The target was an HxlR type helix-turn-helix-domain containing protein from Alphaproteobacteria: MKPRGGHISDSCRPISEILSRIGDKWTSLIITRLTEGPLRFNELKRQVHGISQKVLTATLRGLERDGFIERRVEPTVPPAVEYSLTPFGRELAEPLMALTRFALVNSQRMEAARQAYDERNGTPFTEASKPRRPMRLGMN

The starting design was a 66-residue minibinder: SYDFSFLDGDQAAELIEALASLVRFLRRWAERPGVSPEDRRSLRDEARDLQRVVDRNRRKAARAAQ

A model of the two together, with the target as the first chain:
């Protein structure tokens, strides 16, 4: 697994590495949503903004394989499939939610600090106002 | 290396405790029935690496409190 280089500073690297080791951001978001109760596939897709159907399907299968969630067929008309956290999945949810909350708060602080640094150190906001160029990807 | 110098003391403590919770979870995962020897080793290695991060930052926090 390669570390992501780029505009995010090295001071956020430990958080990113931890999230990588236990799953991707989709894993954290899905588990967080399921703490509120069981959800159907389309409810999850709607609540986890930006996830594709293909990625959601693959992520749910992995979480089920690892014992973090269970898939259940509700006896409705028509039958409905729901996903819910297992007790083991709830154990993961606690540290993941704490790390996710921390990452959101610190992302904002890092952006503010970066902007302050750019203001002091003459990052090229010239009168010509060049757009800030995106980082080269494949990303470091 | 893994330090949290960009955080104030309360935020560093919250992150340290979240990482400690994750270390405990990884160790419990490694002990579950059905985990392959390869997966168990990988989980234990990750837990060990994270524990070192936790310990380093707890020592820094304790030193700063003196």
């Amino acid at each position: 697994m390669k570390p992501r280089g780029g505009h995010i500073s090295d001071s956020c690297r430990p958080i990113s590495e931890i999230l990588s080791r236990i799953g991707d951001k989709w894993t954290s978001l899905i588990i967080t949503r399921l703490t509120e109760g069981p959800l159907r596939f389309n409810e999850l897709k709607r609540q986890v903004h930006g996830i594709s159907q293909k990625v959601l399907t693959a992520t749910l299968r992995g979480l089920e394989r690892d014992g973090f969630i269970e898939r259940r067929v509700e006896p409705t008309v028509p039958p409905a499939v729901e996903y819910s956290l297992t007790p083991f999945g709830r154990e993961l949810a606690e540290p993941l939610m704490a790390l996710t909350r921390f990452a959101l708060v610190n992302s904002q602080r890092m952006e503010a600090a970066r902007q302050a640094y750019d203001e002091r150190n003459g990052t090229p906001f010239t009168e010509a106002s060049k757009p800030r160029r995106p980082m080269r990807l494949g990303m470091n | 290396s893994y330090d949290f110098s960009f955080l104030d003391g309360d935020q560093a403590a919250e992150l340290i405790e979240a990482l400690a919770s994750l270390v405990r979870f990884l160790r419990r995962w490694a002990e579950r029935p059905g985990v392959s020897p390869e997966d168990r080793r990988s989980l234990r290695d990750e837990a060990r690496d994270l524990q070192r991060v936790v310990d380093r930052n707890r020592r820094k926090a304790a030193r700063a409190a003196q």

The site was a largely helical, hydrophobic stretch of the target, including Pro14, Ile15, Ile22, Phe88, Leu92, Pro95, Leu99 and Phe102, with the loop residue Phe68 and charged Glu91 alongside. The binder laid its first helix along it, preceded by an N-terminal loop and followed by a second helix. Nothing was measured in a lab: every structure and outcome came from a prediction model. Below, changed residues are the binder's, and the partners they touch are the target's.

The first variant put leucine in place of both Gln11 and Trp29, in the first helix. Gln11 had hydrogen-bonded to target Arg109, and Trp29 had rested on Phe68 and Phe88. The pair was computed to be strongly unfavorable, with no reliable pose. Losing either the hydrogen bond or the broad aromatic surface could have been responsible.

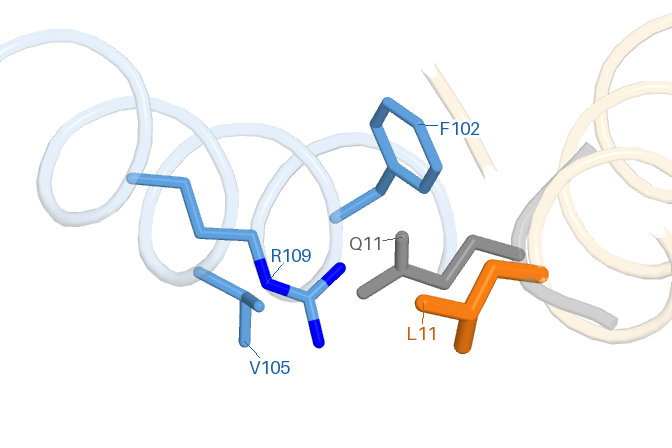
Leucine (orange) in place of Gln11 (gray), overlaid on the earlier pose near target Phe102, Val105 and Arg109 (blue). Throughout, dashed lines are the polar contacts of just the one model drawn; the discussion ignores those that don't recur across predictions.

Next came alanine in place of the same Gln11, and proline in place of Leu43, a second-helix residue without a lasting target contact. This variant scored above the start and became the running best. Ala11 only grazed target Phe102 and Arg109, and Pro43 made no regular contact, leaving the gain unexplained. The bond to Arg109 was evidently dispensable.

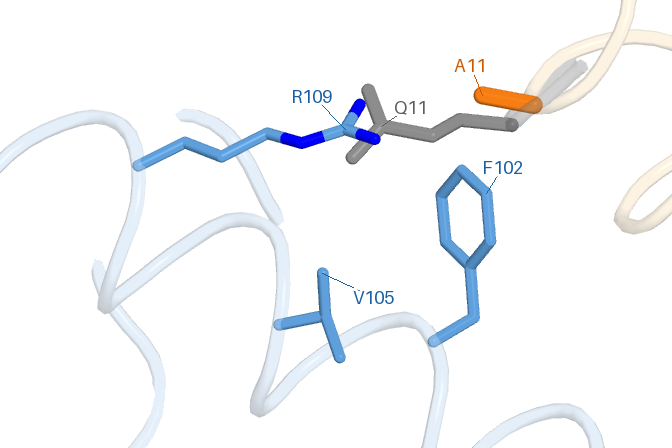
Alanine in place of Gln11, near target Phe102, Val105 and Arg109.

Tyrosine went in place of loop residue Phe6, which brushed target Ser11, and methionine in place of second-helix Glu46, which formed a salt bridge with Arg21. By the model, the variant was far less likely to bind, and its placement was uncertain. Giving up the charge pair may have cost more than the new side chains returned in this setting.

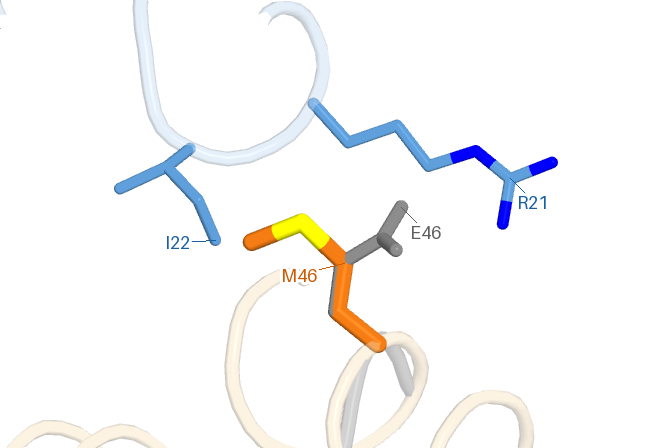
Methionine in place of Glu46, overlaid on the earlier pose near target Arg21 and Ile22.

In the first helix, histidine was tried in place of Ala11, which skimmed target Phe102 and Arg109, and proline in place of Ala18, which lay on Ala98 and Leu99. The result was computed to be favorable, and both changes were carried forward. His11 packed against Phe102, Asn106 and Arg109 and hydrogen-bonded to Asn106, while Pro18 kept alanine's partners. The binder shifted, bringing its Tyr2 onto target Glu17 and Arg21 and its Phe4 onto Ile15. Proline tends to bend a helix, so it may have helped reseat the binder.

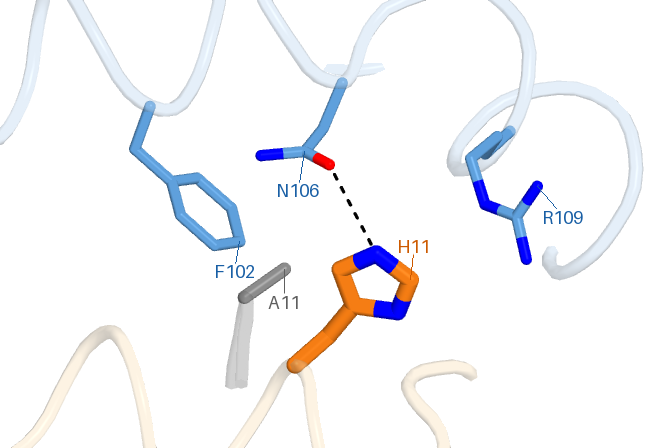
Histidine in place of Ala11, with the old binder overlaid on the new pose, near target Phe102, Asn106 and Arg109.

Another variant had asparagine in place of Asp3, a loop residue lightly touching target Pro14 and Phe125, and glutamine in place of first-helix Phe25, which nestled among Phe68, Phe88, Glu91, Leu92 and Leu137. It scored far below the running best and had no dependable pose. A polar amide in that mostly hydrophobic cluster was the likelier problem.

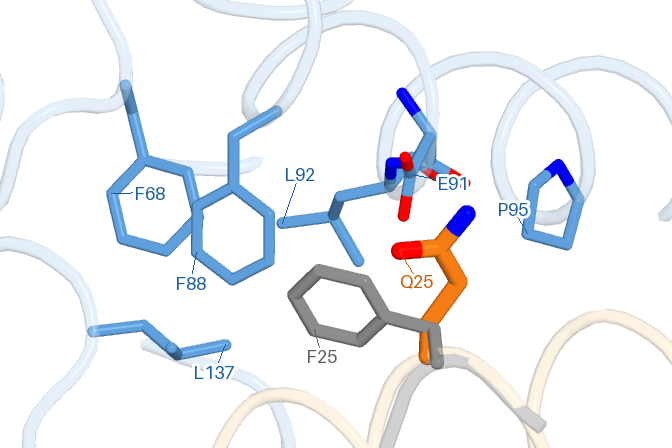
Glutamine in place of Phe25, overlaid on the earlier pose near target Phe68, Phe88, Glu91, Leu92 and Pro95.

Threonine in place of Leu15 came with lysine in place of Leu22. These first-helix leucines had covered target Phe102 and the Ile22–Pro95 patch, respectively. The model rated binding much less likely and could not place the binder with confidence. Both changes brought polar groups to an oily face, where burying lysine's charge would probably be costly.

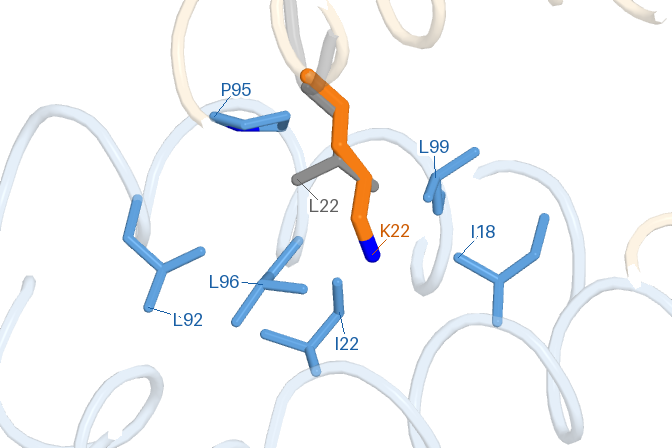
Lysine in place of Leu22, overlaid on the earlier pose near target Ile18, Ile22, Leu92, Pro95, Leu96 and Leu99.

Three changes followed: isoleucine in place of Ser5, alanine in place of Pro18 and aspartate in place of Glu46. Ser5, in the loop, had hydrogen-bonded to target Tyr117; Pro18 had sat on Ala98 and Leu99; Glu46 had lain against Arg21 and Met135 and paired with Arg132. The set was computed to be highly unfavorable. No clear pose emerged to distinguish the effects of a lost hydroxyl, a lost proline and a shorter acid.

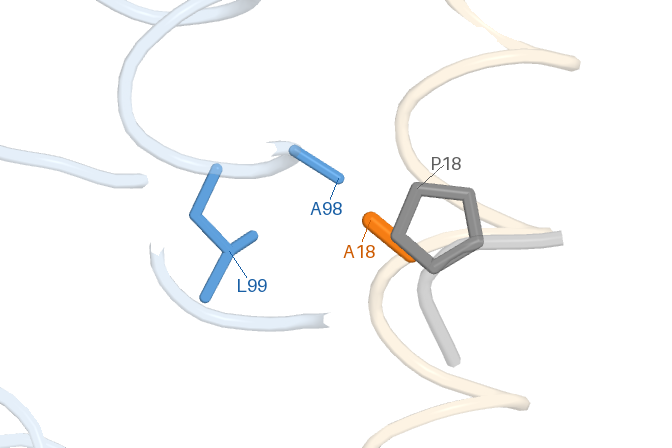
Alanine in place of Pro18, near target Ala98 and Leu99.

Aspartate was then put in place of both Ser5 and Glu46, which had those same partners, with leucine in place of second-helix Ser42, which grazed target Arg133 and Met135. The score fell far below the running best. In a shifted pose, Asp46 formed salt bridges with Arg13 and Arg21, but Asp5 and Leu42 held no regular contacts, and binder Tyr2 left Glu17, Ile18 and Arg21. The new charge pairs apparently did not make up for the loosened loop.

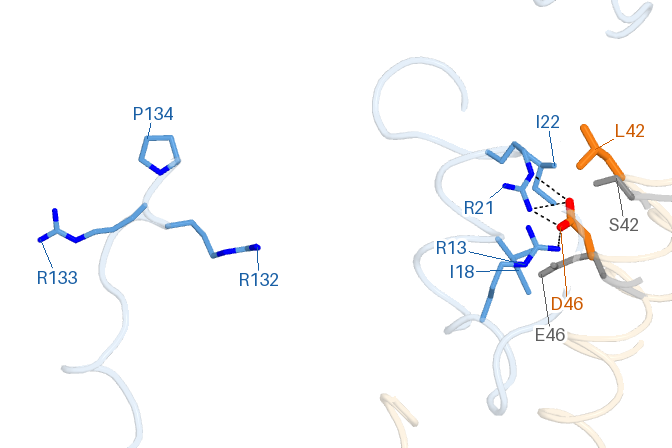
Aspartate in place of Glu46 and leucine in place of Ser42, near target Arg13, Ile18, Arg21, Arg132 and Arg133.

Phenylalanine in place of Leu15, which lay on target Phe102, was combined with isoleucine in place of Phe25, from the cluster around Phe68 and Phe88. Predicted binding became much less likely, with no trustworthy pose. Both positions stayed hydrophobic, suggesting that shape also mattered at one or both.

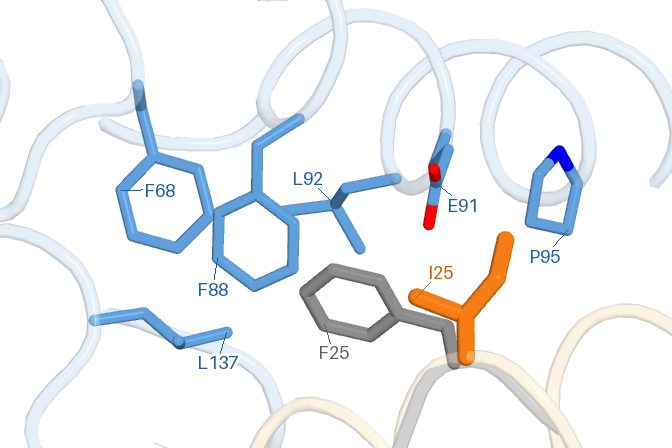
Isoleucine in place of Phe25, overlaid on the earlier pose near target Phe68, Phe88, Glu91, Leu92 and Pro95.

One variant carried glutamate in place of Asp3, at the fringe of target Pro14 and Phe125, and methionine in place of first-helix Arg28, the salt-bridge partner of Glu91. It was computed to be very unfavorable, and the pose was unresolved. Methionine cannot balance Glu91's charge, a plausible cause, though neither change was tested alone.

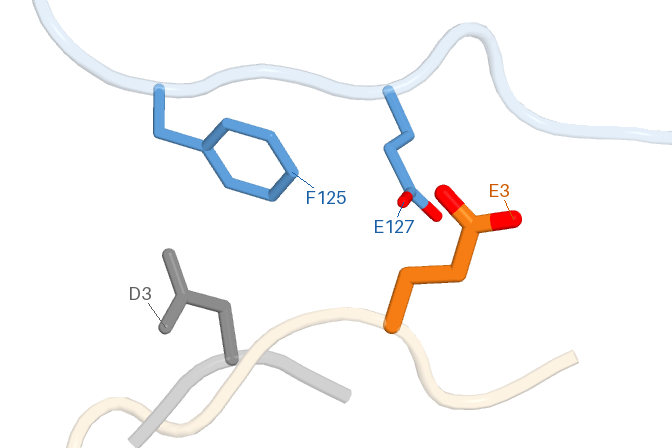
Glutamate in place of Asp3, overlaid on the earlier pose near target Phe125 and Glu127.

Tyrosine in place of Phe6 and methionine in place of Glu46 returned, now with alanine in place of His11. Phe6 had by then settled on target Met110, Ala113, Arg114 and Tyr117; Glu46 touched Arg21, Met135 and Arg132; His11 bonded to Asn106. This variant scored above the running best and replaced it. Tyr6 hydrogen-bonded to the backbone of target Ser11, Met46 packed against Ile18, Arg21 and Ile22, and Ala11 lay on Phe102. Binder Ser42 also gained a hydrogen bond to Arg21. The sequence differed from the earlier Tyr6–Met46 variant only by Pro18, so the proline seemed to let the new hydroxyl and flexible nonpolar chain find their partners.

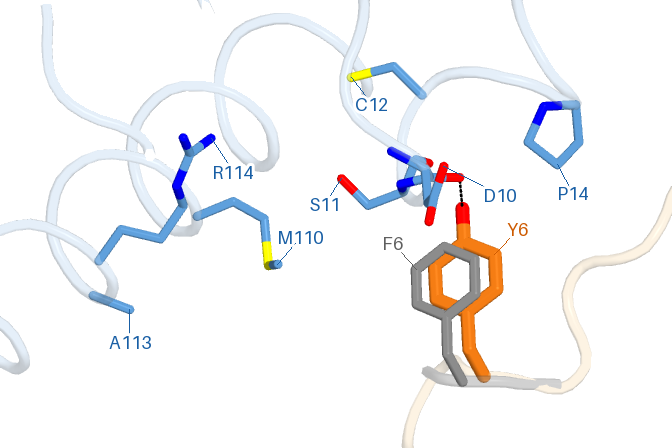
Tyrosine in place of Phe6, near target Ser11, Cys12, Pro14, Met110, Ala113 and Arg114.

In the N-terminal loop, tryptophan went in place of Tyr2, which rested on target Glu17 and Ile18, and asparagine in place of Tyr6, which bonded to Ser11. By the model, this design was less likely to bind. The pose moved: Trp2 reached Ser16, Leu19, Leu99 and Thr100, Asn6 had no lasting partner, and binder Phe4 traded Pro14 and Ile18 for Phe102 and Ala103. The rearranged loop presumably fitted less well.

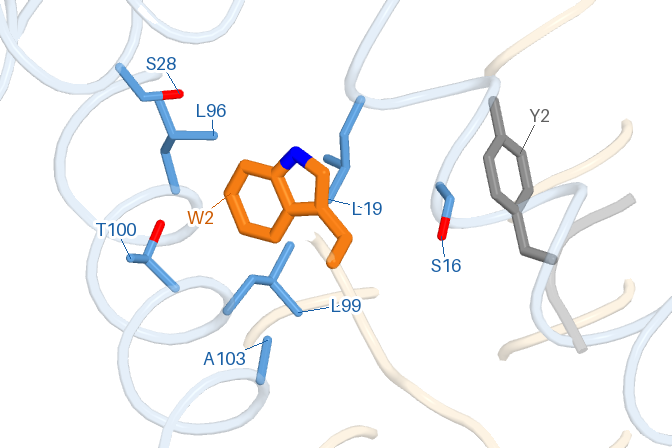
Tryptophan in place of Tyr2, with the old binder overlaid on the new pose, near target Ser16, Leu19, Leu99 and Thr100.

Asparagine in place of Glu14 and methionine in place of Leu15 altered two first-helix neighbors that both leaned on target Phe102. The variant scored far below the running best, without a credible pose. Asparagine's poor helix propensity or methionine's different shape may have disturbed the packing around that ring.

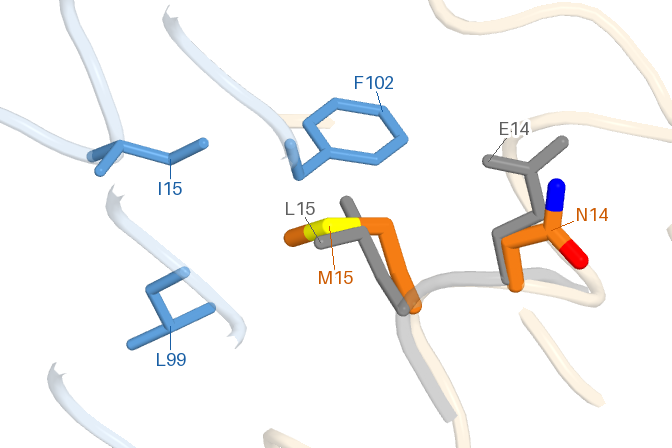
Asparagine in place of Glu14 and methionine in place of Leu15, overlaid on the earlier pose near target Ile15, Leu99 and Phe102.

Phenylalanine was put in place of Tyr6, the partner of target Ser11; alanine in place of Pro18, on Ala98 and Leu99; and glutamate in place of second-helix Arg63, which had no regular contact. Together they were computed to be strongly unfavorable. Phe6 turned to Met110 and Ala113, and Ala18 kept proline's partners, but the pose shifted and binder Tyr2 and Phe4 lost target Ile18. This was consistent with the hydroxyl, the proline or both holding the loop in position.

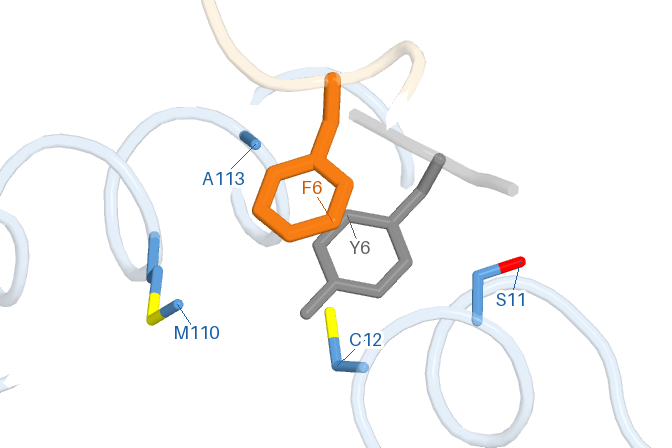
Phenylalanine in place of Tyr6, with the old binder overlaid on the new pose, near target Ser11, Cys12, Met110 and Ala113.

Arginine in place of Tyr6, again the link to target Ser11, accompanied valine in place of first-helix Leu19, which packed against Leu99. Binding was much less likely, by the model. Arg6 found no stable partner, the shorter Val19 hardly reached Leu99, and the binder slid, losing contacts at its Tyr2, Phe4 and Trp29. Two anchors had probably weakened at once.

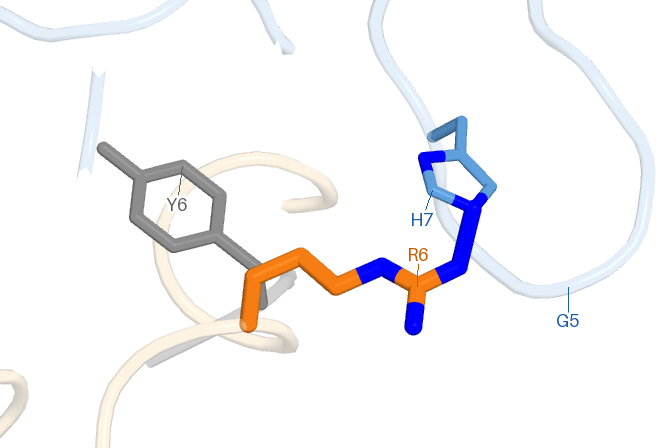
Arginine in place of Tyr6, with the old binder overlaid on the new pose, near target Gly5 and His7.

Glutamate was introduced in place of both Tyr2, on target Glu17 and Ile18, and first-helix Ser21, on Pro95. The score dropped far below the running best, and no firm pose was found. One acid would have faced Glu17 and the other a nonpolar ring, so repulsion and charge burial were both possible causes.

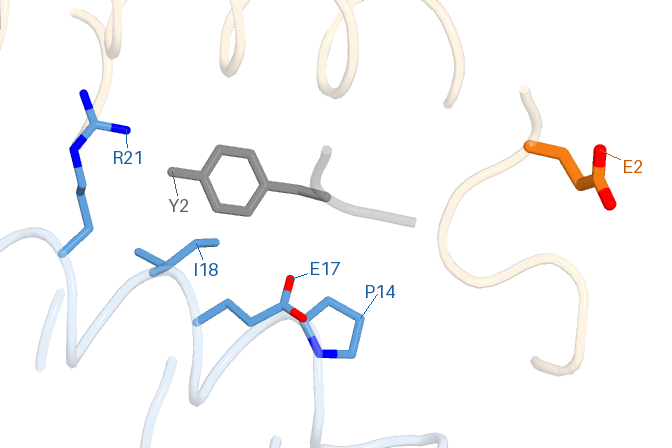
Glutamate in place of Tyr2, overlaid on the earlier pose near target Pro14, Glu17, Ile18 and Arg21.

Isoleucine went in place of loop residue Leu7, which touched target Phe102, and serine in place of Arg32, which reached from the loop between the helices to Phe88 and the backbone of Asp66. The model judged the pair highly unfavorable and left the placement uncertain. Serine was probably too short for arginine's contacts, though isoleucine's branching may also have hurt.

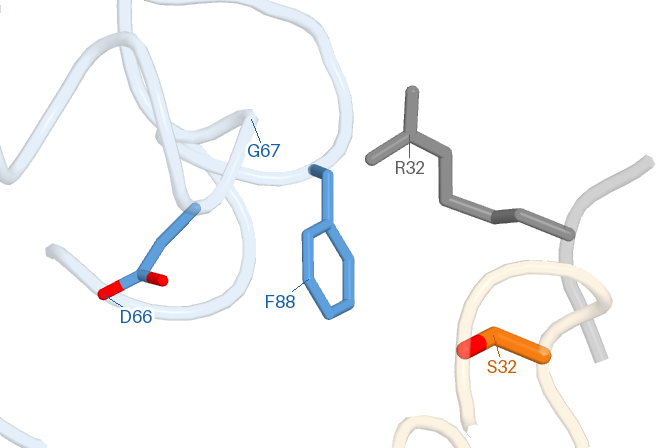
Serine in place of Arg32, near target Asp66, Gly67 and Phe88.

A further variant had phenylalanine in place of Leu15, asparagine in place of Ser21 and lysine in place of Arg32, whose partners had been target Phe102, Pro95, and Asp66 with Phe88, respectively. It scored far below the running best and gave no convincing pose. Crowding at the first two positions or the loss of arginine's flat, hydrogen-bonding tip might have been to blame.

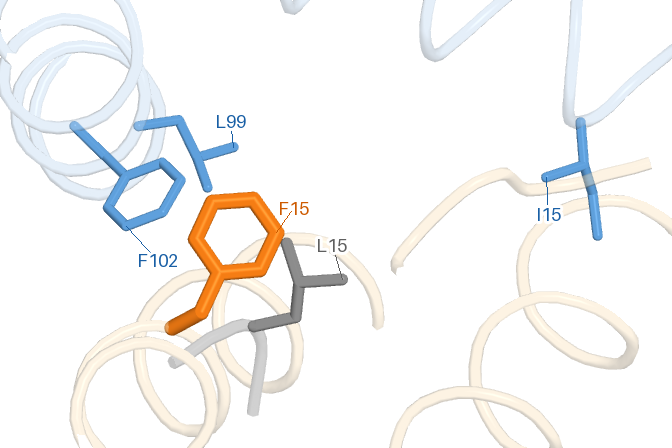
Phenylalanine in place of Leu15, near target Ile15, Leu99 and Phe102.

The best design overall carried Tyr6, Ala11, Pro18, Pro43 and Met46. It scored far above the start, with a confidently predicted interface: SYDFSYLDGDAAAELIEPLASLVRFLRRWAERPGVSPEDRRSPRDMARDLQRVVDRNRRKAARAAQ

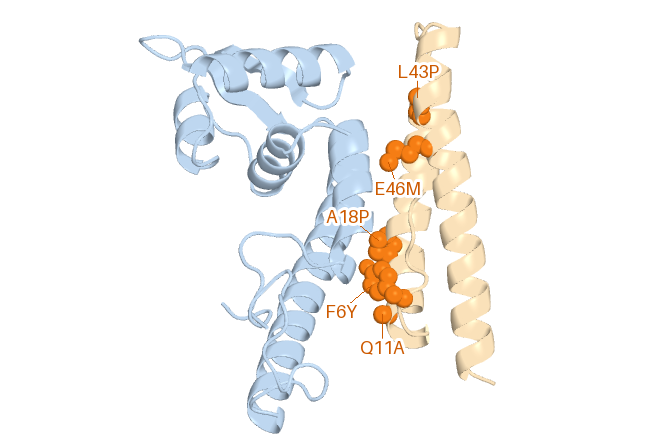
The final complex, with the target pale blue, the binder pale orange and side chains that differ from the start as orange spheres.

Taken together, the predictions favored a hydrophobic first helix with closely fitting side chains: binder Leu15 on target Phe102, Pro18 and Leu19 on Leu99, small Ser21 and Leu22 on Pro95, and aromatic Phe25 and Trp29 on Phe68 and Phe88. At one end, they favored arginines at binder positions 28 and 32, for target Glu91 and the Asp66 backbone. At the other, they favored aromatic Tyr2 and Phe4 over target Ile18, and Tyr6 bonding to the Ser11 backbone. Nonpolar Met46 suited target Ile18 and Ile22, but only with Pro18 present, and alanine sufficed at binder position 11.

The model disfavored variants that put polar or charged groups on the hydrophobic face, reshaped Leu15 or Phe25, removed either arginine, or pulled the N-terminal loop off its patch. Because changes came in groups, most of these single-position preferences remained inferences.